# Designing a minibinder against Death-on-curing protein

The binder covers a largely helical face of Death-on-curing protein from Paenibacillaceae, where nonpolar side chains lie among polar residues and an acidic loop. All structures and binding effects described here come from computational prediction, with none measured in a laboratory.

Target sequence: MKIIYLTRKQIVQLHDYALSQDGGLDGIKEPGYLDLIAEKPYTTLFNEEQYPGLFLKAAIYMEGLATAHAFNDANKRTALFVMLTFMSINGYSIDADADDLFEVTILVATNRWNRTQLARWIEEHARLS

Starting binder, 63 residues: SASRELRRATREFQENVRRARNAVDGSGDDEELDEALEEIFDDFVKDLSRFWDEAERRRRRRR

Predicted complex (target, then binder):
Amino acid sequence: MKIIYLTRKQIVQLHDYALSQDGGLDGIKEPGYLDLIAEKPYTTLFNEEQYPGLFLKAAIYMEGLATAHAFNDANKRTALFVMLTFMSINGYSIDADADDLFEVTILVATNRWNRTQLARWIEEHARLS
Amino acid sequence: SASRELRRATREFQENVRRARNAVDGSGDDEELDEALEEIFDDFVKDLSRFWDEAERRRRRRR
């Protein structure tokens, strides 16, 4: 099955809703990094995919958005929403409660988890749907 | 029950995306698909926001 990636526009859309709930500053703080985050999951070097596999790609989106501060505000919530949306559009549901989702987001945002740990958690909680 | 609600929201999102893609199949009307996807994404993110708000509220109580 071909992986469906999220566009920059879709990532911004998810952020705009997250911001309205948090009441923070609007806008993109680092527009160049947002482009990098949107493109990173399908990066190739020497005709080889650098980040193979759905769960690693989901982790890349979430890690990038949670830690890089591409937006002025709501980066953590945006990171989670982008990961969940990416998994959903690719045929998976995440089996976790709200507290687990929040805590995973904080672990990633505070660099307590690396990308590999996050990808493993996503794989362990993913269910075909 | 939060996990069940997330599964329901996910299934609804997936079905709506599938319907939107099928509705423009063969027409090449990418603008119409983009508009439909925008609304579908908005609906999904409202459901996701409830999960985040619940968890954040619990975290504030534990602090």
């Amino acid at each position: 099955m071909k992986i469906i990636y999220l566009t920059r526009k879709q990532i911004v859309q998810l952020h705009d809703y997250a911001l309205s709930q948090d009441g923070g500053l609007d806008g993109i703080k680092e527009p160049g990094y947002l482009d990098l985050i949107a493109e990173k999951p399908y990066t190739t070097l020497f005709n080889e995919e650098q980040y193979p596999g759905l769960f690693l790609k989901a982790a890349i989106y979430m890690e990038g958005l949670a830690t890089a501060h591409a937006f002025n505000d709501a980066n953590k919530r945006t990171a989670l929403f982008v990961m969940l949306t990416f998994m959903s559009i690719n045929g998976y549901s995440i089996d976790a409660d709200a507290d687990d989702l929040f805590e995973v987001t904080i672990l990633v945002a505070t660099n307590r988890w690396n990308r590999t740990q996050l990808a493993r958690w996503i794989e362990e909680h993913a269910r075909l749907s | 029950s939060a996990s069940r609600e997330l599964r329901r929201a996910t299934r609804e999102f997936q079905e709506n995306v599938r319907r939107a893609r099928n509705a423009v199949d063969g027409s090449g009307d990418d603008e119409e698909l983009d508009e439909a996807l925008e609304e579908i994404f908005d609906d999904f993110v409202k459901d996701l926001s409830r999960f985040w708000d619940e968890a954040e509220r619990r975290r504030r109580r534990r602090r």

The binder meets the target with two helices. Edited positions belong to the binder, and each variant is built on and compared with the incumbent, the best design so far.

## R21W/E38Q/F44D/D53S

How does the starting design respond to these edits?

Prediction: Binding weakens sharply. The variant has no reliable modelled pose, so its contacts are unknown. Burying aspartate where F44 rested on target T85 and S88 could be costly, but any of the edits may contribute.

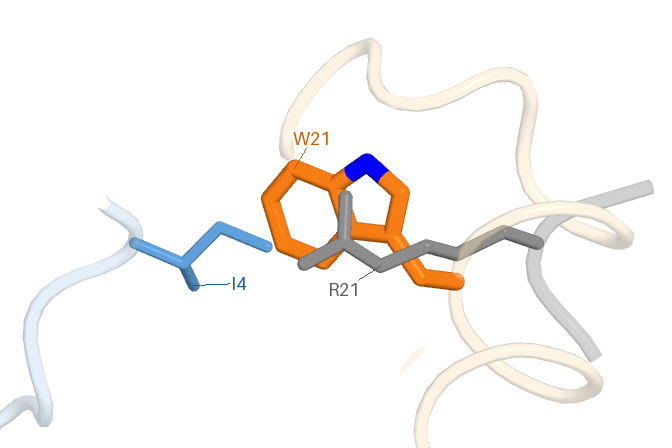
R21W near target I4, overlaid on the earlier pose, with the old side chain gray, the new one orange and the target blue. Each close-up shows one of several predicted models, with close polar atoms joined by dashes; a bond that most other predictions lack is treated as absent in the text.

## Q14E/F41L

What follows from an acid at 14 and leucine at 41?

Prediction: Much weaker binding. E14 loses glutamine's hydrogen bonds to target S129 and the S88 backbone. L41 keeps only L14 of phenylalanine's target partners L6, Q10, L14 and T85. Either loss could matter.

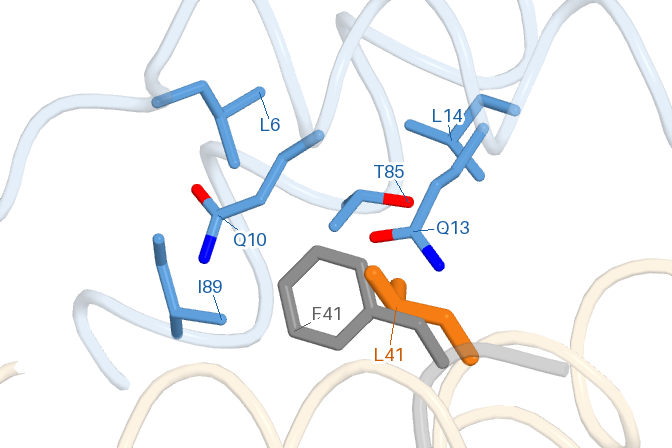
F41L with target L6, Q10, L14 and T85.

## S3R/K46V

What happens when a positive charge is added at 3 and removed at 46?

Prediction: Binding strengthens, and this variant becomes the incumbent. R3 turns a hydrogen bond with target D95 into a salt bridge and lies against target A96, while V46 gives up lysine's contact with target Y17. Arginine plausibly suits the acidic loop, though its effect is not isolated.

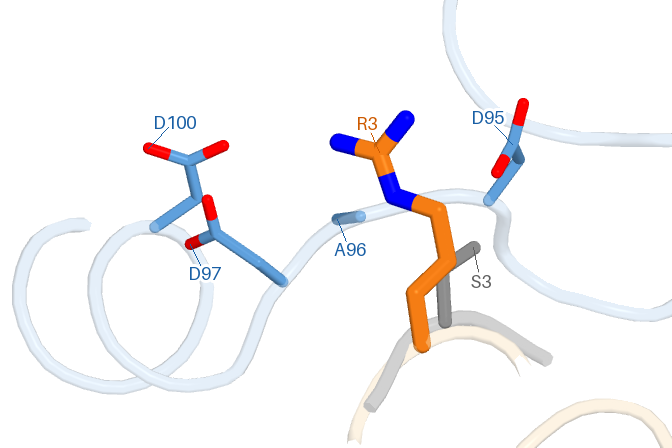
S3R with target D95, A96, D97 and D100.

## F13Q/F41L

How does the binder fare with these two phenylalanines replaced?

Prediction: The pair greatly weakens binding. Q13 hydrogen-bonds to target S88 but no longer covers target T85 and I89, and L41 loses target L6 and I89. One polar bond seems poor compensation for the nonpolar contact lost.

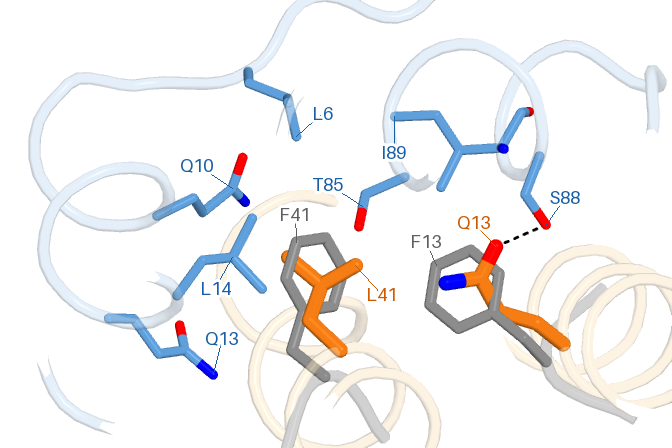
F13Q/F41L with target L6, T85, S88 and I89.

## L6H/F44D

What do polar side chains at 6 and 44 do?

Prediction: They weaken binding severely. H6 meets target A98, but D44 loses the ring's contacts with target T85 and S88. The binder shifts, and R3's salt bridge breaks. Charge may be unsuitable at 44.

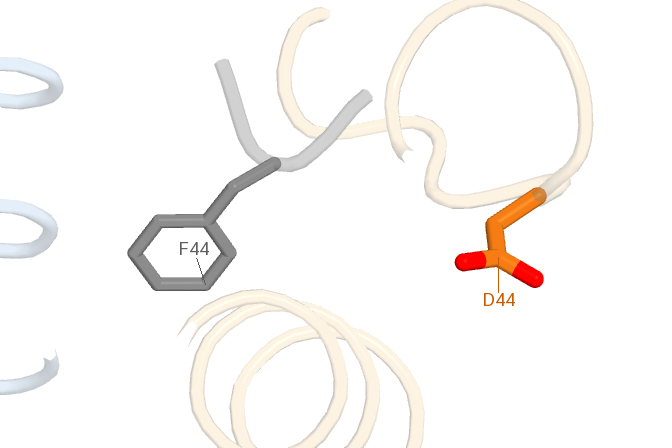
F44D, with the old binder overlaid on the new pose and no target residue near enough to draw.

## E38A/F51V

What comes of shrinking both side chains?

Prediction: Binding is strengthened, giving a new incumbent. A38 keeps the hydrogen bond to target Q13, which uses the binder's backbone and needs no glutamate. V51, like phenylalanine, only grazes target A98. New contacts from binder A2 to target A98 and binder L6 to target L84 hint at better seating.

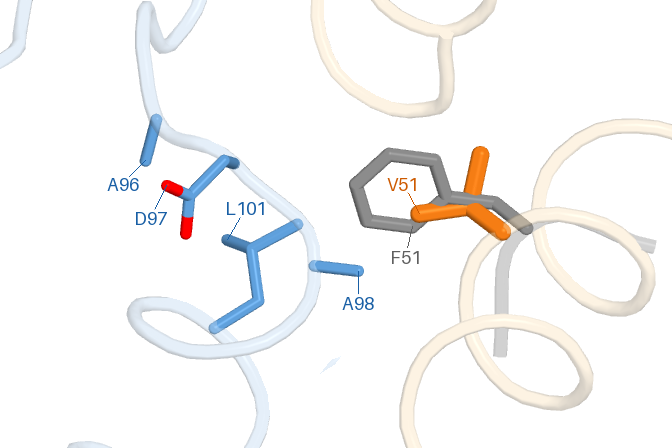
F51V with target A96, D97, A98 and L101.

## Q14E/V17I/F41Y/D42E

What is the effect of four swaps between similar residues?

Prediction: A large drop in binding strength. E14 loses the hydrogen bonds to the target backbone at S88 and Y92, probably because a carboxylate cannot donate as an amide does. Y41 hydrogen-bonds to target Q10 but leaves target L6, T85 and I89. E42 trades target Q13 for Y17, and I17 has no lasting contact.

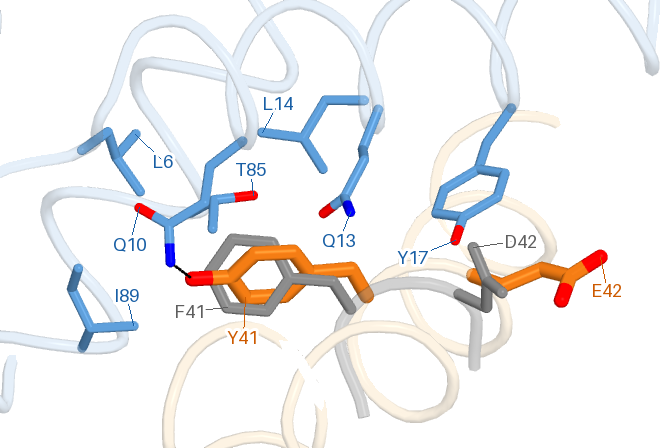
F41Y/D42E with target Q10, Q13, Y17 and T85.

## F13V/Q14I

How do branched nonpolar residues perform at 13 and 14?

Prediction: They weaken binding. V13 still reaches target S88 and I89, but I14 merely rests against target G91 and S129. Its inability to make glutamine's hydrogen bonds is a likely contributor.

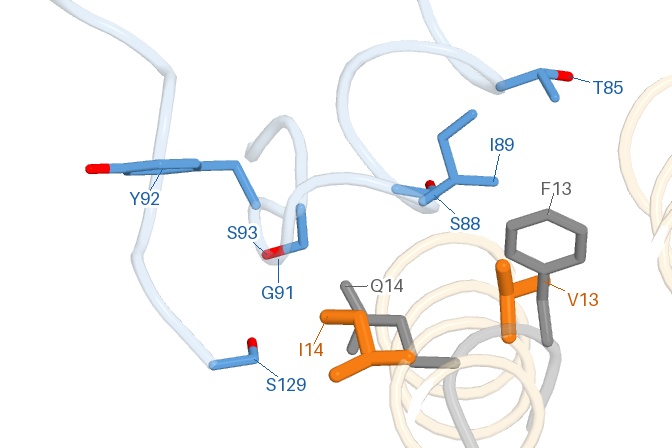
F13V/Q14I with target S88, I89, G91, Y92 and S129.

## F13Y/L48V

What results from an added hydroxyl at 13 and a shorter side chain at 48?

Prediction: Binding weakens considerably. Y13 keeps target I89 but loses S88, while V48 retains target F81 and L84. Binder positions 38 and 42 also lose their hydrogen bonds to target Q13. The fit may be looser, though these contacts hardly explain so large a loss.

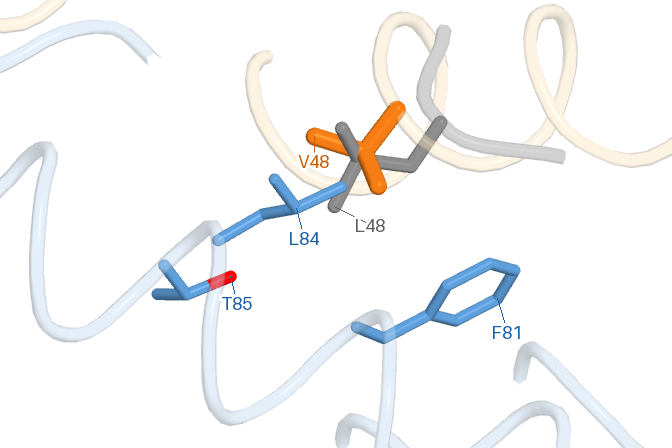
L48V with target F81, L84 and T85.

## D42S/S49I/R58K/R62Y

How does binding respond to these edits along the second helix and tail?

Prediction: It is essentially unchanged, so the incumbent stays. I49 moves from target Y17 to Q21 and F81, and S42 from target Q13 to Y17. K58 preserves a salt bridge to target D99, while Y62 loses one. These positions may be tolerant, or their effects may cancel.

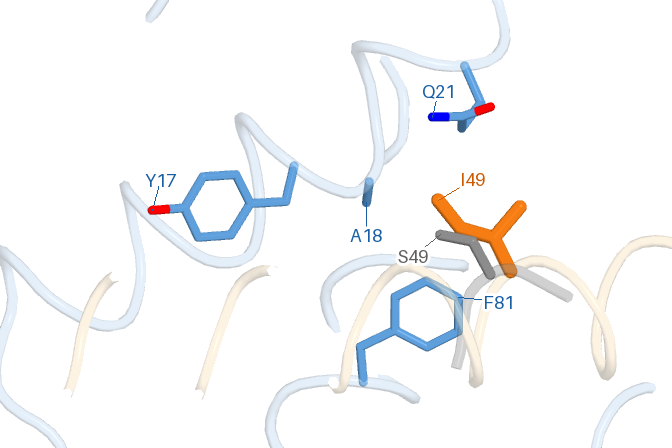
S49I with target Y17, Q21 and F81.

## D42N/L48Q

What do amides at 42 and 48 bring?

Prediction: Far weaker binding. N42 exchanges a hydrogen bond to target Q13 for contact with target Y17, a change the previous variant tolerated. Q48 gains a hydrogen bond to target T85 but places a polar group against target F81 and L84, the more likely cost.

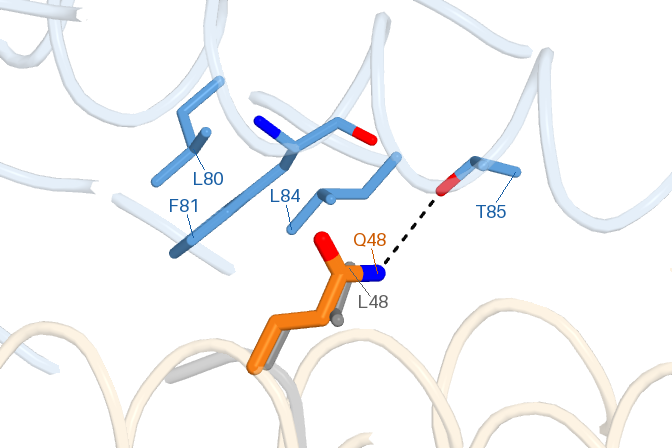
L48Q with target L80, F81, L84 and T85.

## F41M/F44R

What happens when flexible side chains replace these rings?

Prediction: Binding is heavily weakened. R44 finds no stable partner in place of target T85 and S88, and M41 touches only target L14 and Y17. The binder moves, taking R3 from target D95 to D99. Position 44 appears to suit positive charge no better than negative.

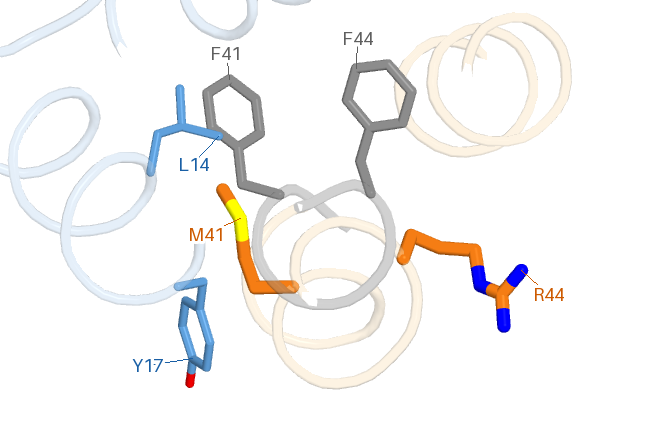
F41M/F44R with target L14 and Y17, the old binder overlaid on the new pose.

## A2S/D42G/V51L/E56A

How does this combination compare with the incumbent?

Prediction: It strengthens binding and takes over as incumbent. S2 adds a hydrogen bond to the backbone of target A98, and the longer L51 settles against that residue. These gains may outweigh the loss of D42's hydrogen bond to target Q13 and E56's salt bridge to target R77. A56 still touches target F102.

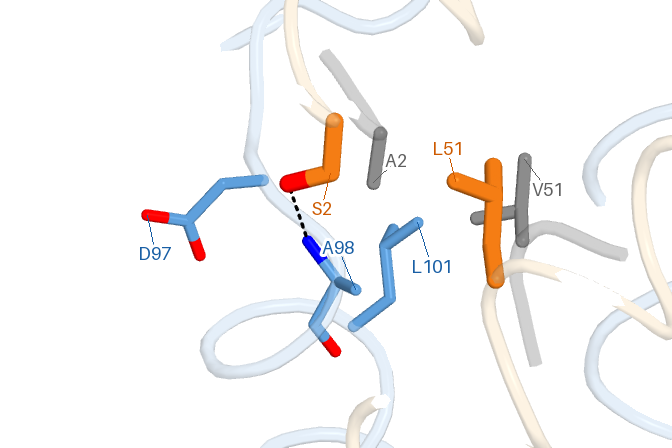
A2S/V51L with target D97, A98 and L101.

## F41I/D53R

What follows from isoleucine at 41 and a charge reversal at 53?

Prediction: Little change in binding, and the incumbent remains. R53 replaces a like-charge pairing with target D22 by a salt bridge. I41 keeps target Q10 and L14, exchanging L6 and T85 for Y17. The new ion pair brings no evident net gain.

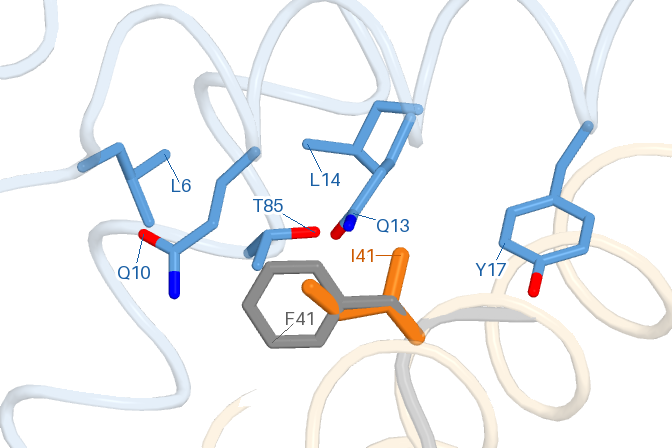
F41I with target L6, Q10, L14, Y17 and T85.

## F41M/A55G

What does methionine at 41 do alongside glycine at 55?

Prediction: Binding holds about level, leaving the incumbent in place. M41 covers target Q10, Q13, L14 and T85, while G55 loosens contact with target A98 and F102. Methionine's acceptance here points to F44R as the likelier problem in F41M/F44R, although the incumbents differ.

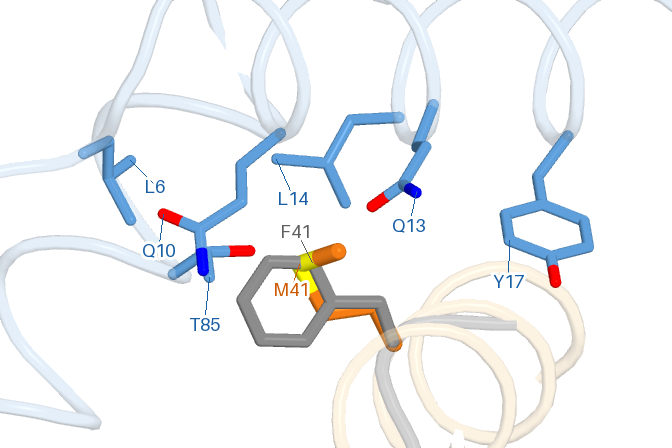
F41M with target Q10, Q13, L14 and T85.

## F13I/R21W/D34Q/S49Y

How does the design fare with one ring removed, two added and an acid neutralized?

Prediction: Binding weakens drastically, and no dependable pose emerges. Losing F13's fit against target T85, S88 and I89 could contribute, as could extra bulk at 21 or 49, but the cause is unresolved.

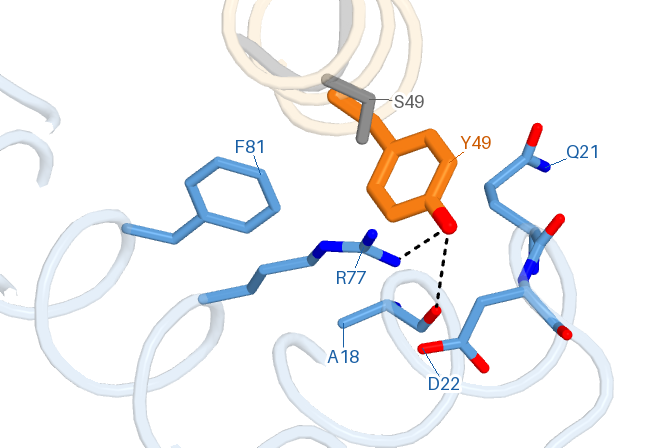
S49Y with target A18, Q21, D22, R77 and F81.

## Q14F/E39A/L51F/R62A

What comes of two phenylalanines and two alanines?

Prediction: Weaker binding. F14 touches target G91 but cannot hydrogen-bond to target S88, Y92 or S129, and F51 only brushes target A98. E39 and R62 had little contact to lose, so positions 14 and 51 are the likelier causes.

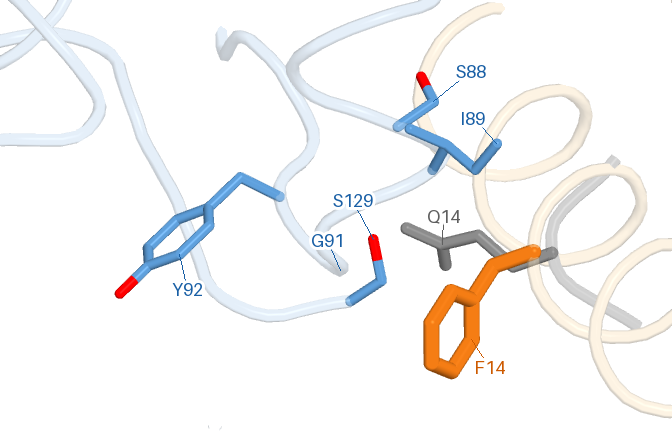
Q14F with target S88, G91, Y92 and S129.

## N16D/F41I

What is the effect of an acid at 16 with isoleucine at 41?

Prediction: Binding stays much the same, and the incumbent stands. Position 16 makes no lasting target contact before or after. I41 again touches target Q10, L14 and Y17, suggesting that this site can do without a ring.

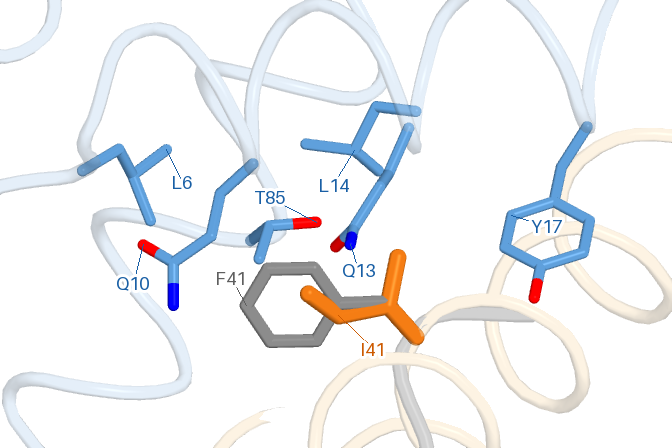
F41I with target Q10, L14 and Y17.

## The best design: A2S/S3R/E38A/D42G/K46V/F51L/E56A

The incumbent has a confidently modelled interface and is predicted to bind far more strongly than the starting design.

Final sequence: SSRRELRRATREFQENVRRARNAVDGSGDDEELDEALAEIFGDFVVDLSRLWDEAARRRRRRR

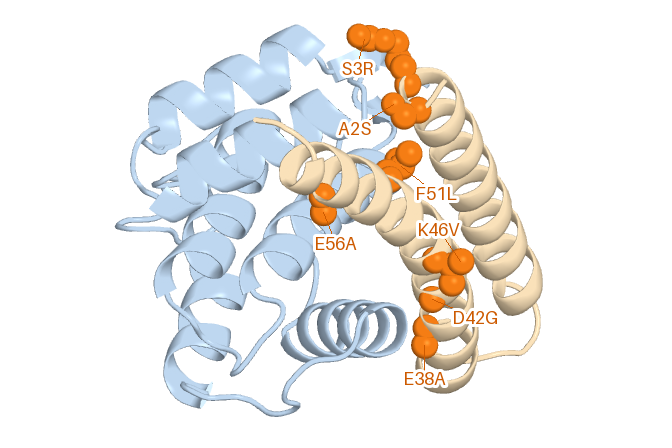
The final complex, with the target pale blue, the binder pale orange and side chains that differ from the start as orange spheres.

## What this target wants

The predictions favor a nonpolar core, with binder F13 and F44 over target T85 and S88, and binder L48 against target F81 and L84. Every variant altering these is predicted to weaken binding, although always alongside other edits. Binder W52, never varied, spans target K76, R77, L80, F81, F102 and T105. Binder position 41, facing target Q10 and L14, accepts phenylalanine, isoleucine or methionine, whereas leucine and tyrosine appear only in much poorer variants.

Around that core, the predictions favor binder Q14 for its hydrogen bonds to the target backbone, R3 beside target D95, and S2 and L51 at target A98. Small residues suffice at binder positions 38, 42 and 56. They argue against charge at 44, a polar or shorter side chain at 48, replacing F13 or Q14, and trading nonpolar packing for a single hydrogen bond.